# Editing a nanobody against a bacterial UPF0033 domain-containing protein

The target is a bacterial UPF0033 domain-containing protein: MTDFQVEVDARNLSCPMPVMKAKKALKGVASGDVLHVIATDPASVQDLEILLESLDDELLEQTESGGEFHFYIKKA

The starting nanobody, numbered sequentially rather than by an antibody scheme: QVQLQESGGGLVQPGGSLRLSCAASGSVASFHRVGWYRQAPGKQREQVATIFSNDFTLYADSVKGRFTISRDNAKNTVYLQMNSLKPEDTAVYYCNAVKRLTFYPFESSWGQGTQVTVSS

In silico complex, binder last:
């Protein structure tokens, strides 16, 4: 769906591990890059919202299908 | 339903320090995360700092290096140490605690707030 430059596979990881991986990956990408995060723990949705509140990065898209939660985050 | 009580706010000069406490009626060790938020007059509430159950922490850019969130499980209390305070830190500070539930991801509880005023 949304184009991305970097993917973070956080499936089968318990919170807060998905948000920790996402934060680490965001430090390594350039402004304007899109990070794709995949998680399966439902708590990841709210934890990633908390991360994004602490950053200027933009959530472009959030989808849920087949027990997976997908996030597309644009680095500011 | 967990009850939260903030304390430690007050009037302080620029460059000063305060330590806020958030005392919980239940076990702080069982929380998924605890956050400090603040709201200045006419502004939206914003996250200041969050501590997760595994001690992973997040800070707003405006407070990094100056504020430290910590947890004392024995006292069922979460702290916000605020150093090098600036006038723009003036706000009501709220504690928010979140627990995971079996049927819903989270149960959220808020304290009543404590006023922090930084003025020359």
């Amino acid at each position: 769906m949304t184009d991305f430059q970097v993917e973070v596979d956080a499936r089968n990881l318990s919170c807060p591990m998905p948000v920790m991986k996402a934060k680490k990956a965001l430090k390594g990408v350039a402004s304007g890059d899109v990070l794709h995060v995949i998680a399966t723990d439902p708590a990841s949705v709210q934890d990633l919202e908390i991360l994004l509140e602490s950053l200027d990065d933009e959530l472009l898209e959030q989808t849920e299908s087949g027990g997976e939660f997908h996030f597309y985050i644009k680095k500011a | 339903q967990v009850q939260l009580q903030e304390s430690g706010g007050g009037l302080v000069q620029p460059g000063g320090s305060l330590r806020l406490s958030c005392a919980a009626s239940g076990s702080v060790a069982s929380f998924h995360r605890v956050g400090w938020y603040r709201q200045a007059p006419g502004k939206q509430r914003e996250q200041v700092a969050t501590i997760f159950s595994n001690d992973f922490t997040l800070y707003a850019d405006s407070v990094k290096g100056r504020f430290t969130i910590s947890r004392d499980n024995a006292k069922n209390t979460v702290y916000l140490q605020m150093n090098s305070l600036k006038p723009e830190d003036t706000a009501v500070y709220y504690c928010n605690a979140v627990k995971r539930l079996t049927f819903y991801p989270f149960e959220s509880s808020w304290g009543q707030g404590t006023q922090v005023t930084v003025s020359s």

All structures and outcomes here are computed rather than measured, with each effect inferred by comparing predicted interfaces.

## CDR2 and the loops around it

The Phe52Met variant should bind the target far less tightly than the starting design, which is the first template. In CDR2, Phe52 rests against the target's Pro16 and Asp47, and with methionine there the model finds no reliable binding pose. Aromatic rings stack well on proline, and a flexible chain probably cannot replace that flat face. Phe52 stays.

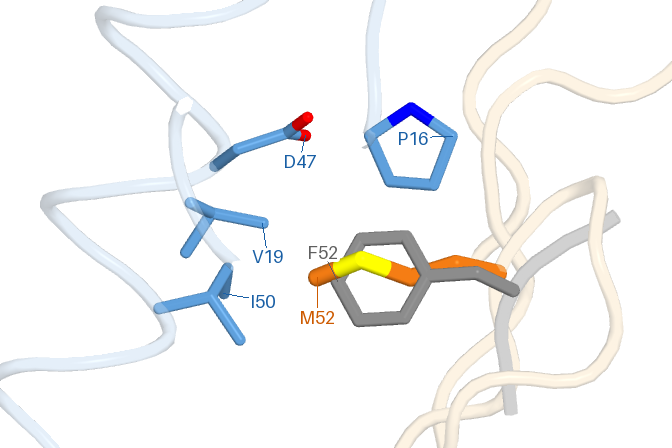
Phe52Met beside target Pro16, Val19, Asp47 and Ile50, with the old side chain in gray, the new one in orange and target residues in blue. Only one of the repeated predictions is pictured each time, with dashes for its possible hydrogen bonds; some don't hold up in repeat predictions, and the text doesn't count them.

With Phe31Leu in CDR1 and Pro105Arg in CDR3, predicted affinity rises. Neither position holds a steady contact with the target before or after. Elsewhere, the binder's framework Gln47 trades a hydrogen bond to the backbone of target Ile50 for packing on that residue, and its own backbone bonds to target Glu53. Binder Phe56 also reaches target Pro16. The benefit looks indirect and cannot be assigned to either edit. Both enter the template.

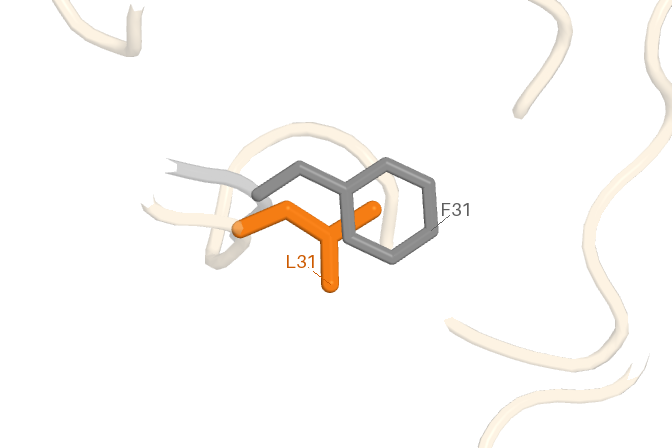
Phe31Leu, with no target residue near enough to draw.

The Arg100Phe edit is predicted to compromise affinity severely. Arg100 in CDR3 forms a salt bridge with target Asp41, whereas the variant cannot be placed on the target with confidence. Phenylalanine has no charge to offer the carboxylate, which is the likely problem, and the template keeps its arginine.

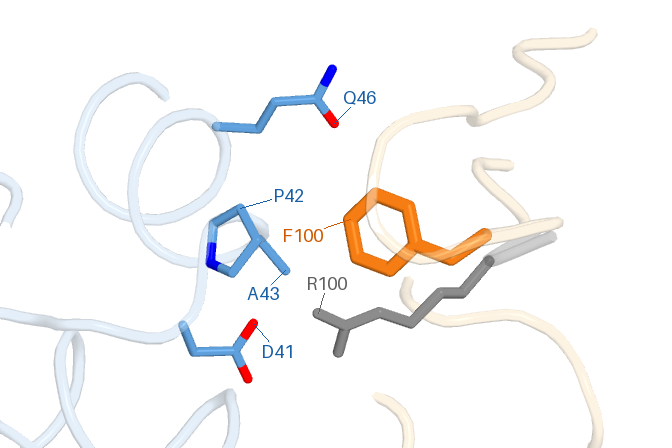
Arg100Phe near target Asp41, Pro42, Ala43 and Gln46.

For His32Ile in CDR1, the model returns improved binding. The histidine packs against target Cys15 and Asp47 and hydrogen-bonds to the latter, while isoleucine only grazes target Cys15 and Ala43. Those thinner contacts do not explain a gain. Binder Phe106 does pick up target Pro42, so the edit may let CDR3 settle better. Ile32 joins Leu31 and Arg105 in the template.

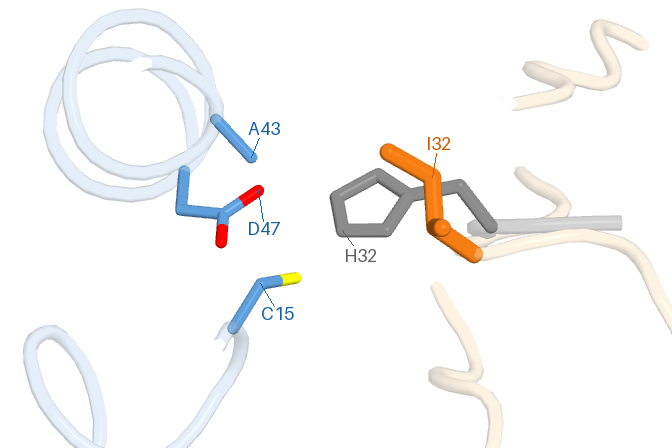
His32Ile with target Cys15, Ala43 and Asp47.

## CDR2 against target Pro16 and the nearby helices

The Phe52Ala variant should bind much more weakly than this template. Cutting the side chain back to a methyl removes the ring that covers target Pro16 and Asp47, and no dependable pose remains. As with methionine, being nonpolar appears not to be enough, and the edit is dropped.

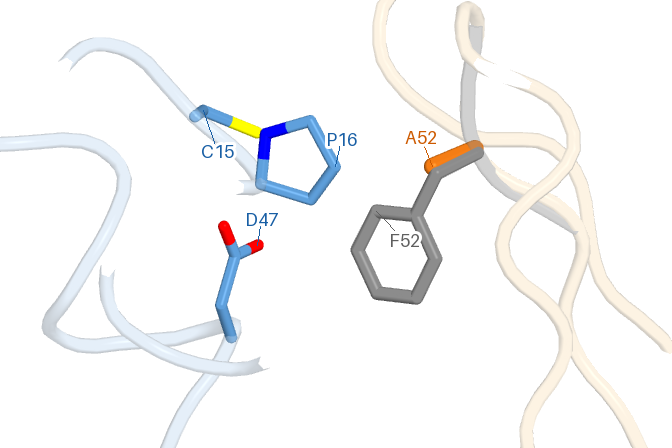
Phe52Ala laid onto the template's pose, with target Cys15, Pro16 and Asp47.

With Leu58Asp, computed affinity falls steeply. Leu58 in CDR2 nestles against target Lys23, Ile50 and Leu51. Aspartate instead makes a salt bridge to that lysine and a hydrogen bond to target Ser54, while binder Ile32 gains packing on target Cys15. The new polar bonds look attractive, but they probably cannot repay the lost hydrophobic packing and the cost of stripping water from a carboxylate. Leucine is retained.

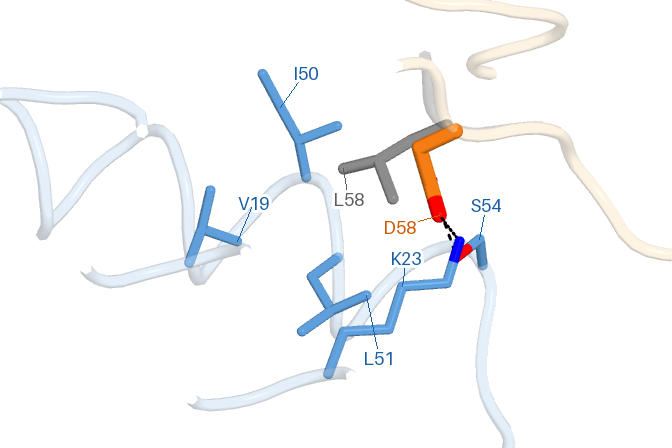
Leu58Asp among target Val19, Lys23, Ile50, Leu51 and Ser54.

Pairing Asn54Phe in CDR2 with Lys99Leu in CDR3 is expected to reduce affinity. Position 54 touches target Pro16 with either side chain, and position 99 has no lasting target contact in either form. The backbone hydrogen bond from binder Gln47 to target Glu53 disappears. The local contacts do not explain the loss or show which edit causes it, and neither is kept.

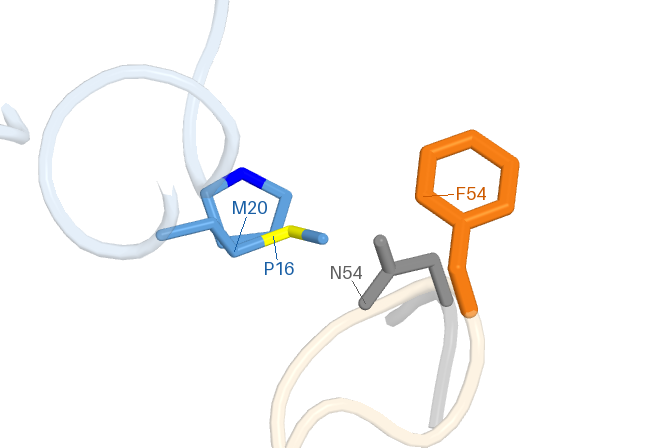
Asn54Phe next to target Pro16 and Met20.

For Phe56Met with Thr57Trp, both in CDR2, the model reports greatly impaired binding. Phe56 spans target Pro16, Val19, Met20 and Lys23, of which methionine retains only Met20. Thr57 just brushes target Lys23, and Trp57 hydrogen-bonds to it through the binder's backbone rather than the indole. Losing the broad cover of the phenyl ring is a plausible cause, though the edits are not separated. The template is unchanged.

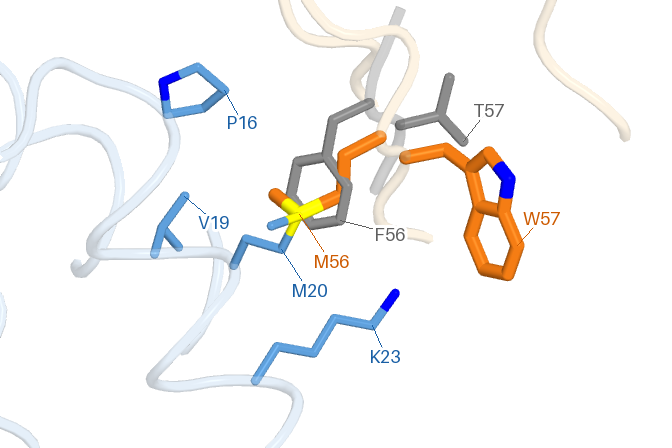
Phe56Met and Thr57Trp with target Pro16, Val19, Met20 and Lys23.

## CDR3 at target Asp41, and CDR2 at target Asp47

The variant carrying Arg100Ser and Phe106Leu should hold the target far less tightly than the template. Serine gives up the salt bridge to target Asp41, and leucine keeps target Ala43 but loses Pro42. Binder Phe103 also comes off target Asp41 and Pro42, which suggests a wider loosening of CDR3. Gains elsewhere, including binder Ile32 and Phe52 against target Cys15, apparently do not compensate, so both edits are discarded.

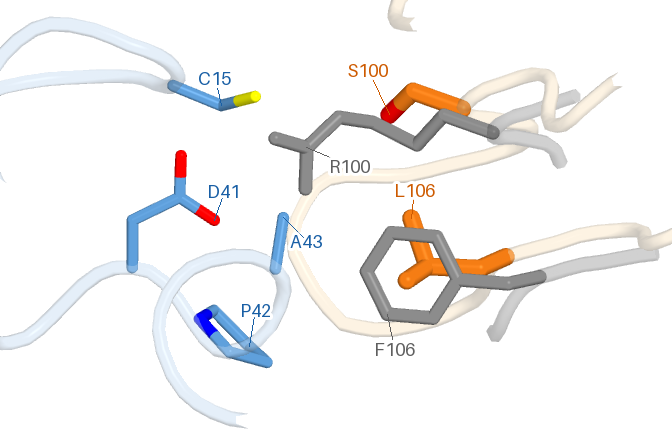
Arg100Ser and Phe106Leu with target Cys15, Asp41, Pro42 and Ala43.

With Phe52Glu and Tyr59Arg in CDR2, modelled affinity drops sharply. In the template, Phe52 lies on target Pro16 and Asp47, while Tyr59 only skims target Ser54. The variant has no trustworthy pose. Replacing a ring with a carboxylate beside the target's aspartate could cost packing and add repulsion, although the arginine may contribute too. Neither goes forward.

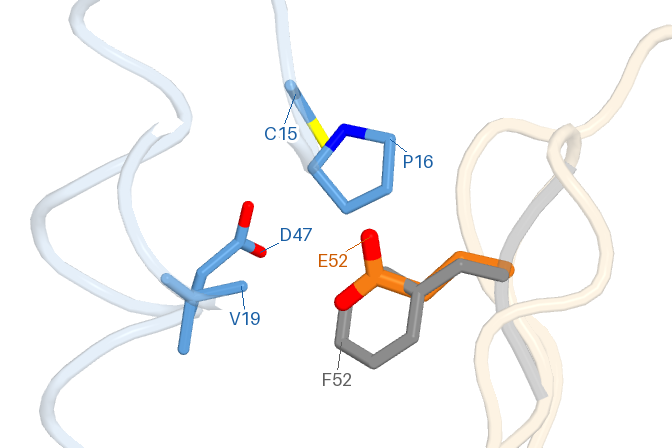
Phe52Glu laid onto the template's pose, with target Cys15, Pro16, Val19 and Asp47.

The Phe52Lys edit is predicted to cost a great deal of affinity. Lysine could in principle pair with target Asp47, but the model settles on no convincing complex. A complementary charge seems a poor substitute for a ring on target Pro16, and phenylalanine remains.

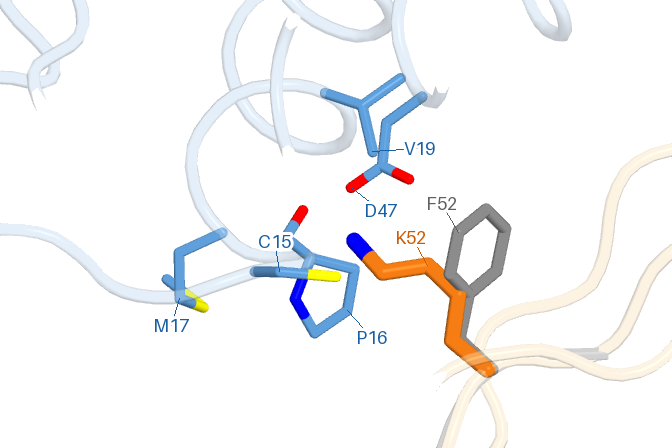
Phe52Lys laid onto the template's pose, with target Cys15, Pro16, Met17, Val19 and Asp47.

For Arg100Ile with Phe106Trp, the prediction is much poorer binding. The template's salt bridge to target Asp41 and its packing on target Pro42 and Ala43 give way to an uncertain pose. Isoleucine removes the charge, and tryptophan may be too bulky. Since an arginine replacement is already damaging by itself, this rejected pair says little about tryptophan alone.

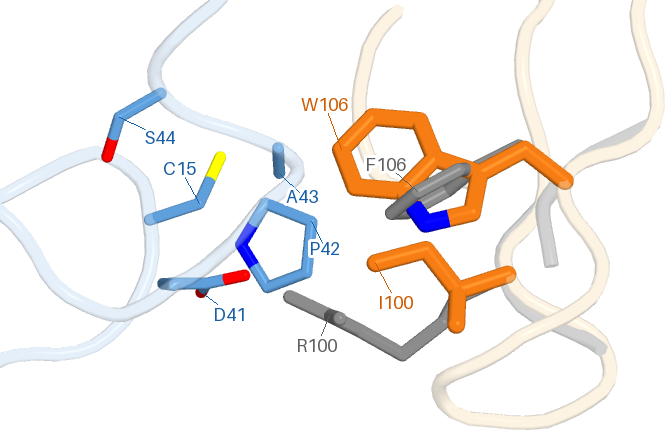
Arg100Ile and Phe106Trp laid onto the template's pose, with target Cys15, Asp41, Pro42, Ala43 and Ser44.

The Phe52Val variant should bind far more weakly than the template. Valine still touches target Pro16 but no longer reaches Asp47. Farther away, binder Leu58 loses target Lys23, and binder Gln47 loses its bond to target Glu53. Even the easing of a like-charge approach between binder Asp61 and target Asp56 does not rescue it. The ring may help seat this whole face of the nanobody, and it stays.

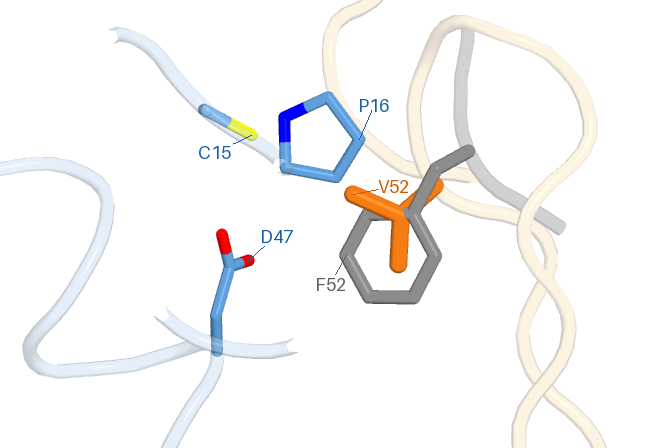
Phe52Val with target Cys15, Pro16 and Asp47.

With Arg100Tyr and Tyr104Met in CDR3, expected affinity falls a long way. Tyr100 packs on target Asp41 and hydrogen-bonds both to it and to the backbone of target Cys15, while position 104 touches target Pro42 either way. However, the salt bridge is gone, binder Phe103 leaves target Asp41, and binder Phe56 leaves target Pro16. Neutral hydrogen bonds may not replace the charge pair, though the methionine could share the blame. The pair is set aside.

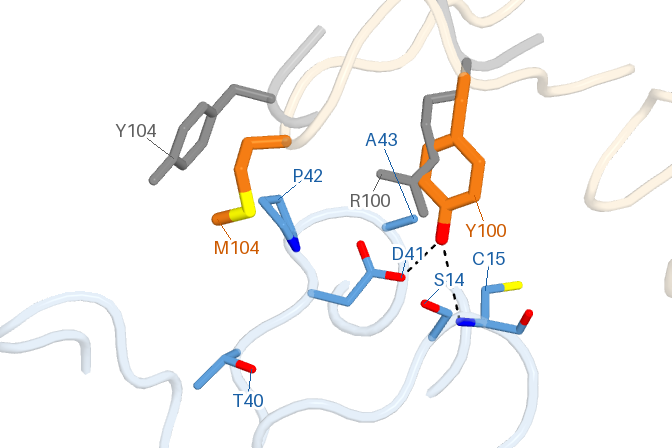
Arg100Tyr and Tyr104Met with target Cys15, Thr40, Asp41, Pro42 and Ala43.

## The CDR2 strand and the CDR3 contacts

The Thr57Ser edit is predicted to leave affinity about where it is. Both side chains make only glancing contact with target Lys23. Serine keeps the hydroxyl and loses a methyl group that seems to do little at the interface. With no clear gain, the template keeps threonine.

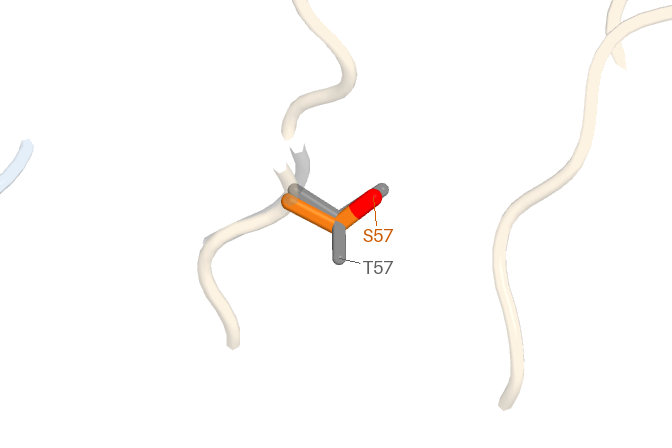
Thr57Ser, with no target residue close enough to show.

For Leu58Ala with Arg100His, the model gives severely weakened binding. Alanine removes most of the side chain that meets target Lys23, Ile50 and Leu51. Histidine, shorter than arginine and mostly neutral, is an unlikely replacement in the salt bridge to target Asp41. No credible pose emerges, either edit could be responsible, and neither is adopted.

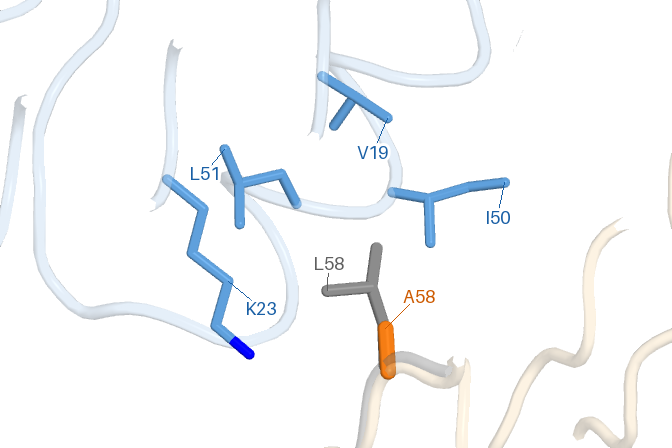
Leu58Ala laid onto the template's pose, with target Val19, Lys23, Ile50 and Leu51.

The variant with Tyr59Asp and Arg100Asn should bind much less tightly than the template. Position 59 stays in marginal contact with target Ser54, whereas asparagine loses target Asp41 and finds no steady partner. Binder Gln47 also loses its bond to target Glu53. The missing salt bridge is the simplest reading, although an effect of the new aspartate cannot be excluded. Both edits are dropped.

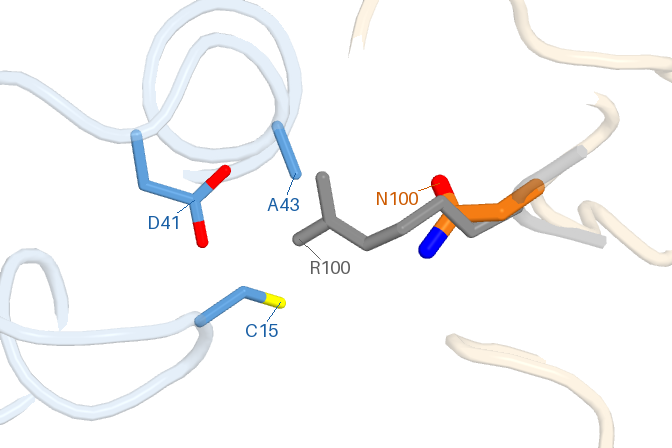
Arg100Asn with target Cys15, Asp41 and Ala43.

With Phe52Ile and Phe106Tyr, predicted affinity falls heavily. Isoleucine still meets target Pro16 and Asp47, and tyrosine keeps target Pro42 and Ala43 while adding a hydrogen bond to the latter's backbone. Binder Ser53 replaces Asn54 against target Pro16, and binder Gln47 bonds to target Ser54 instead of Glu53. These contacts do not account for so large a loss. The result fits a need for a flat ring at position 52, but does not isolate it, and the template stands.

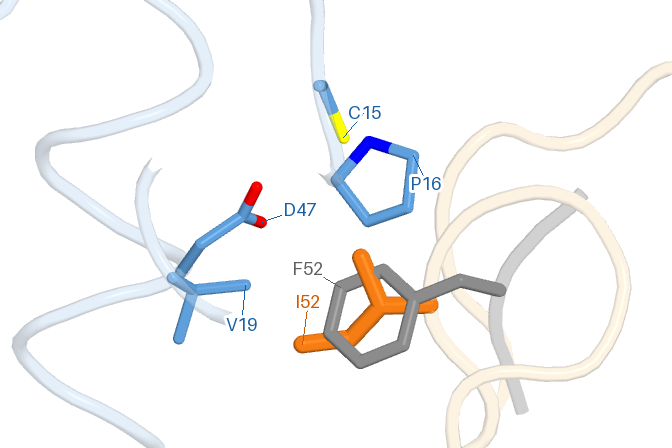
Phe52Ile with target Cys15, Pro16, Val19 and Asp47.

Combining Phe52Val with Leu58Trp is predicted to compromise affinity badly. The template's packing on target Pro16 and Asp47 at one site, and on Lys23, Ile50 and Leu51 at the other, gives way to a complex the model cannot place reliably. Valine is already costly alone, and extra bulk at position 58 does not make up for it, perhaps because the indole crowds the target's helices. Neither edit is kept.

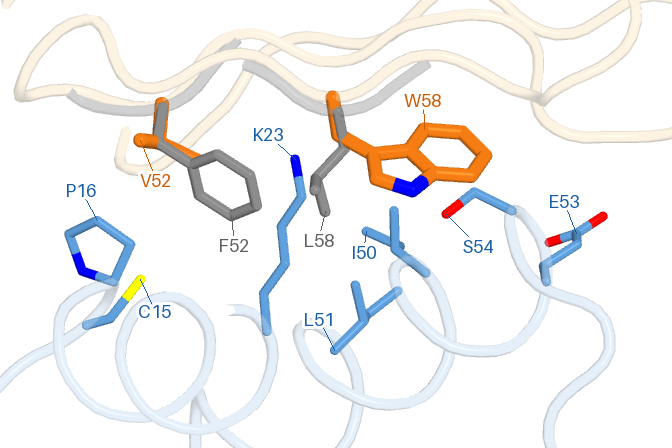
Phe52Val and Leu58Trp laid onto the template's pose, with target residues including Pro16, Lys23, Ile50 and Leu51.

## The interface as a whole

The best design carries Phe31Leu, His32Ile and Pro105Arg. It has a confidently modelled interface and is predicted to bind far better than the starting nanobody.

Its sequence: QVQLQESGGGLVQPGGSLRLSCAASGSVASLIRVGWYRQAPGKQREQVATIFSNDFTLYADSVKGRFTISRDNAKNTVYLQMNSLKPEDTAVYYCNAVKRLTFYRFESSWGQGTQVTVSS

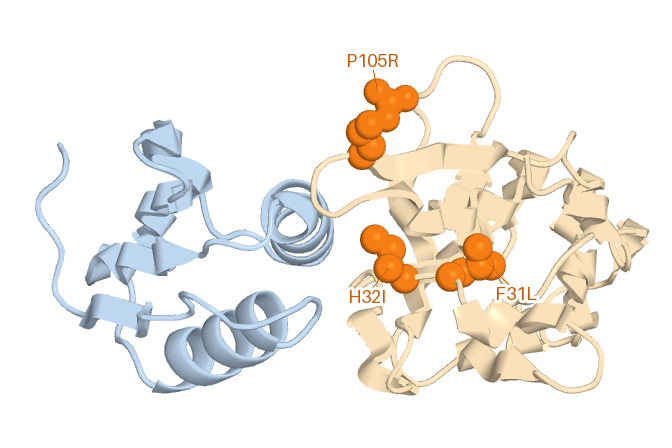
The final complex, with the target in pale blue, the binder in pale orange and the side chains that differ from the start as orange spheres.

The predictions favor a hydrophobic CDR2 face. The clearest preference is for binder Phe52 over target Pro16 and Asp47, where methionine, alanine, lysine and valine each do far worse alone, though other aromatics are untested. Binder Leu58 suits the patch formed by target Lys23, Ile50 and Leu51, which appears to want a medium-sized nonpolar side chain. Binder Phe56 supplies a broad ring across target Pro16, Val19, Met20 and Lys23, although its importance rests on a paired edit.

In CDR3, the predictions favor a positively charged Arg100 opposite target Asp41, with binder Phe103, Tyr104 and Phe106 gathered around target Pro42. The modelled interface also keeps binder Arg33 in a salt bridge with target Asp47, and binder Gln47 and Thr50 against target Ile50, but no edit tests those three.

The changes to avoid, on these predictions, are removing the ring at binder position 52, neutralizing position 100, and trading the packing at position 58 for polar bonds. The predicted gains come from edits around those anchors: isoleucine at position 32, and Leu31 together with Arg105, none of which makes a firm target contact itself.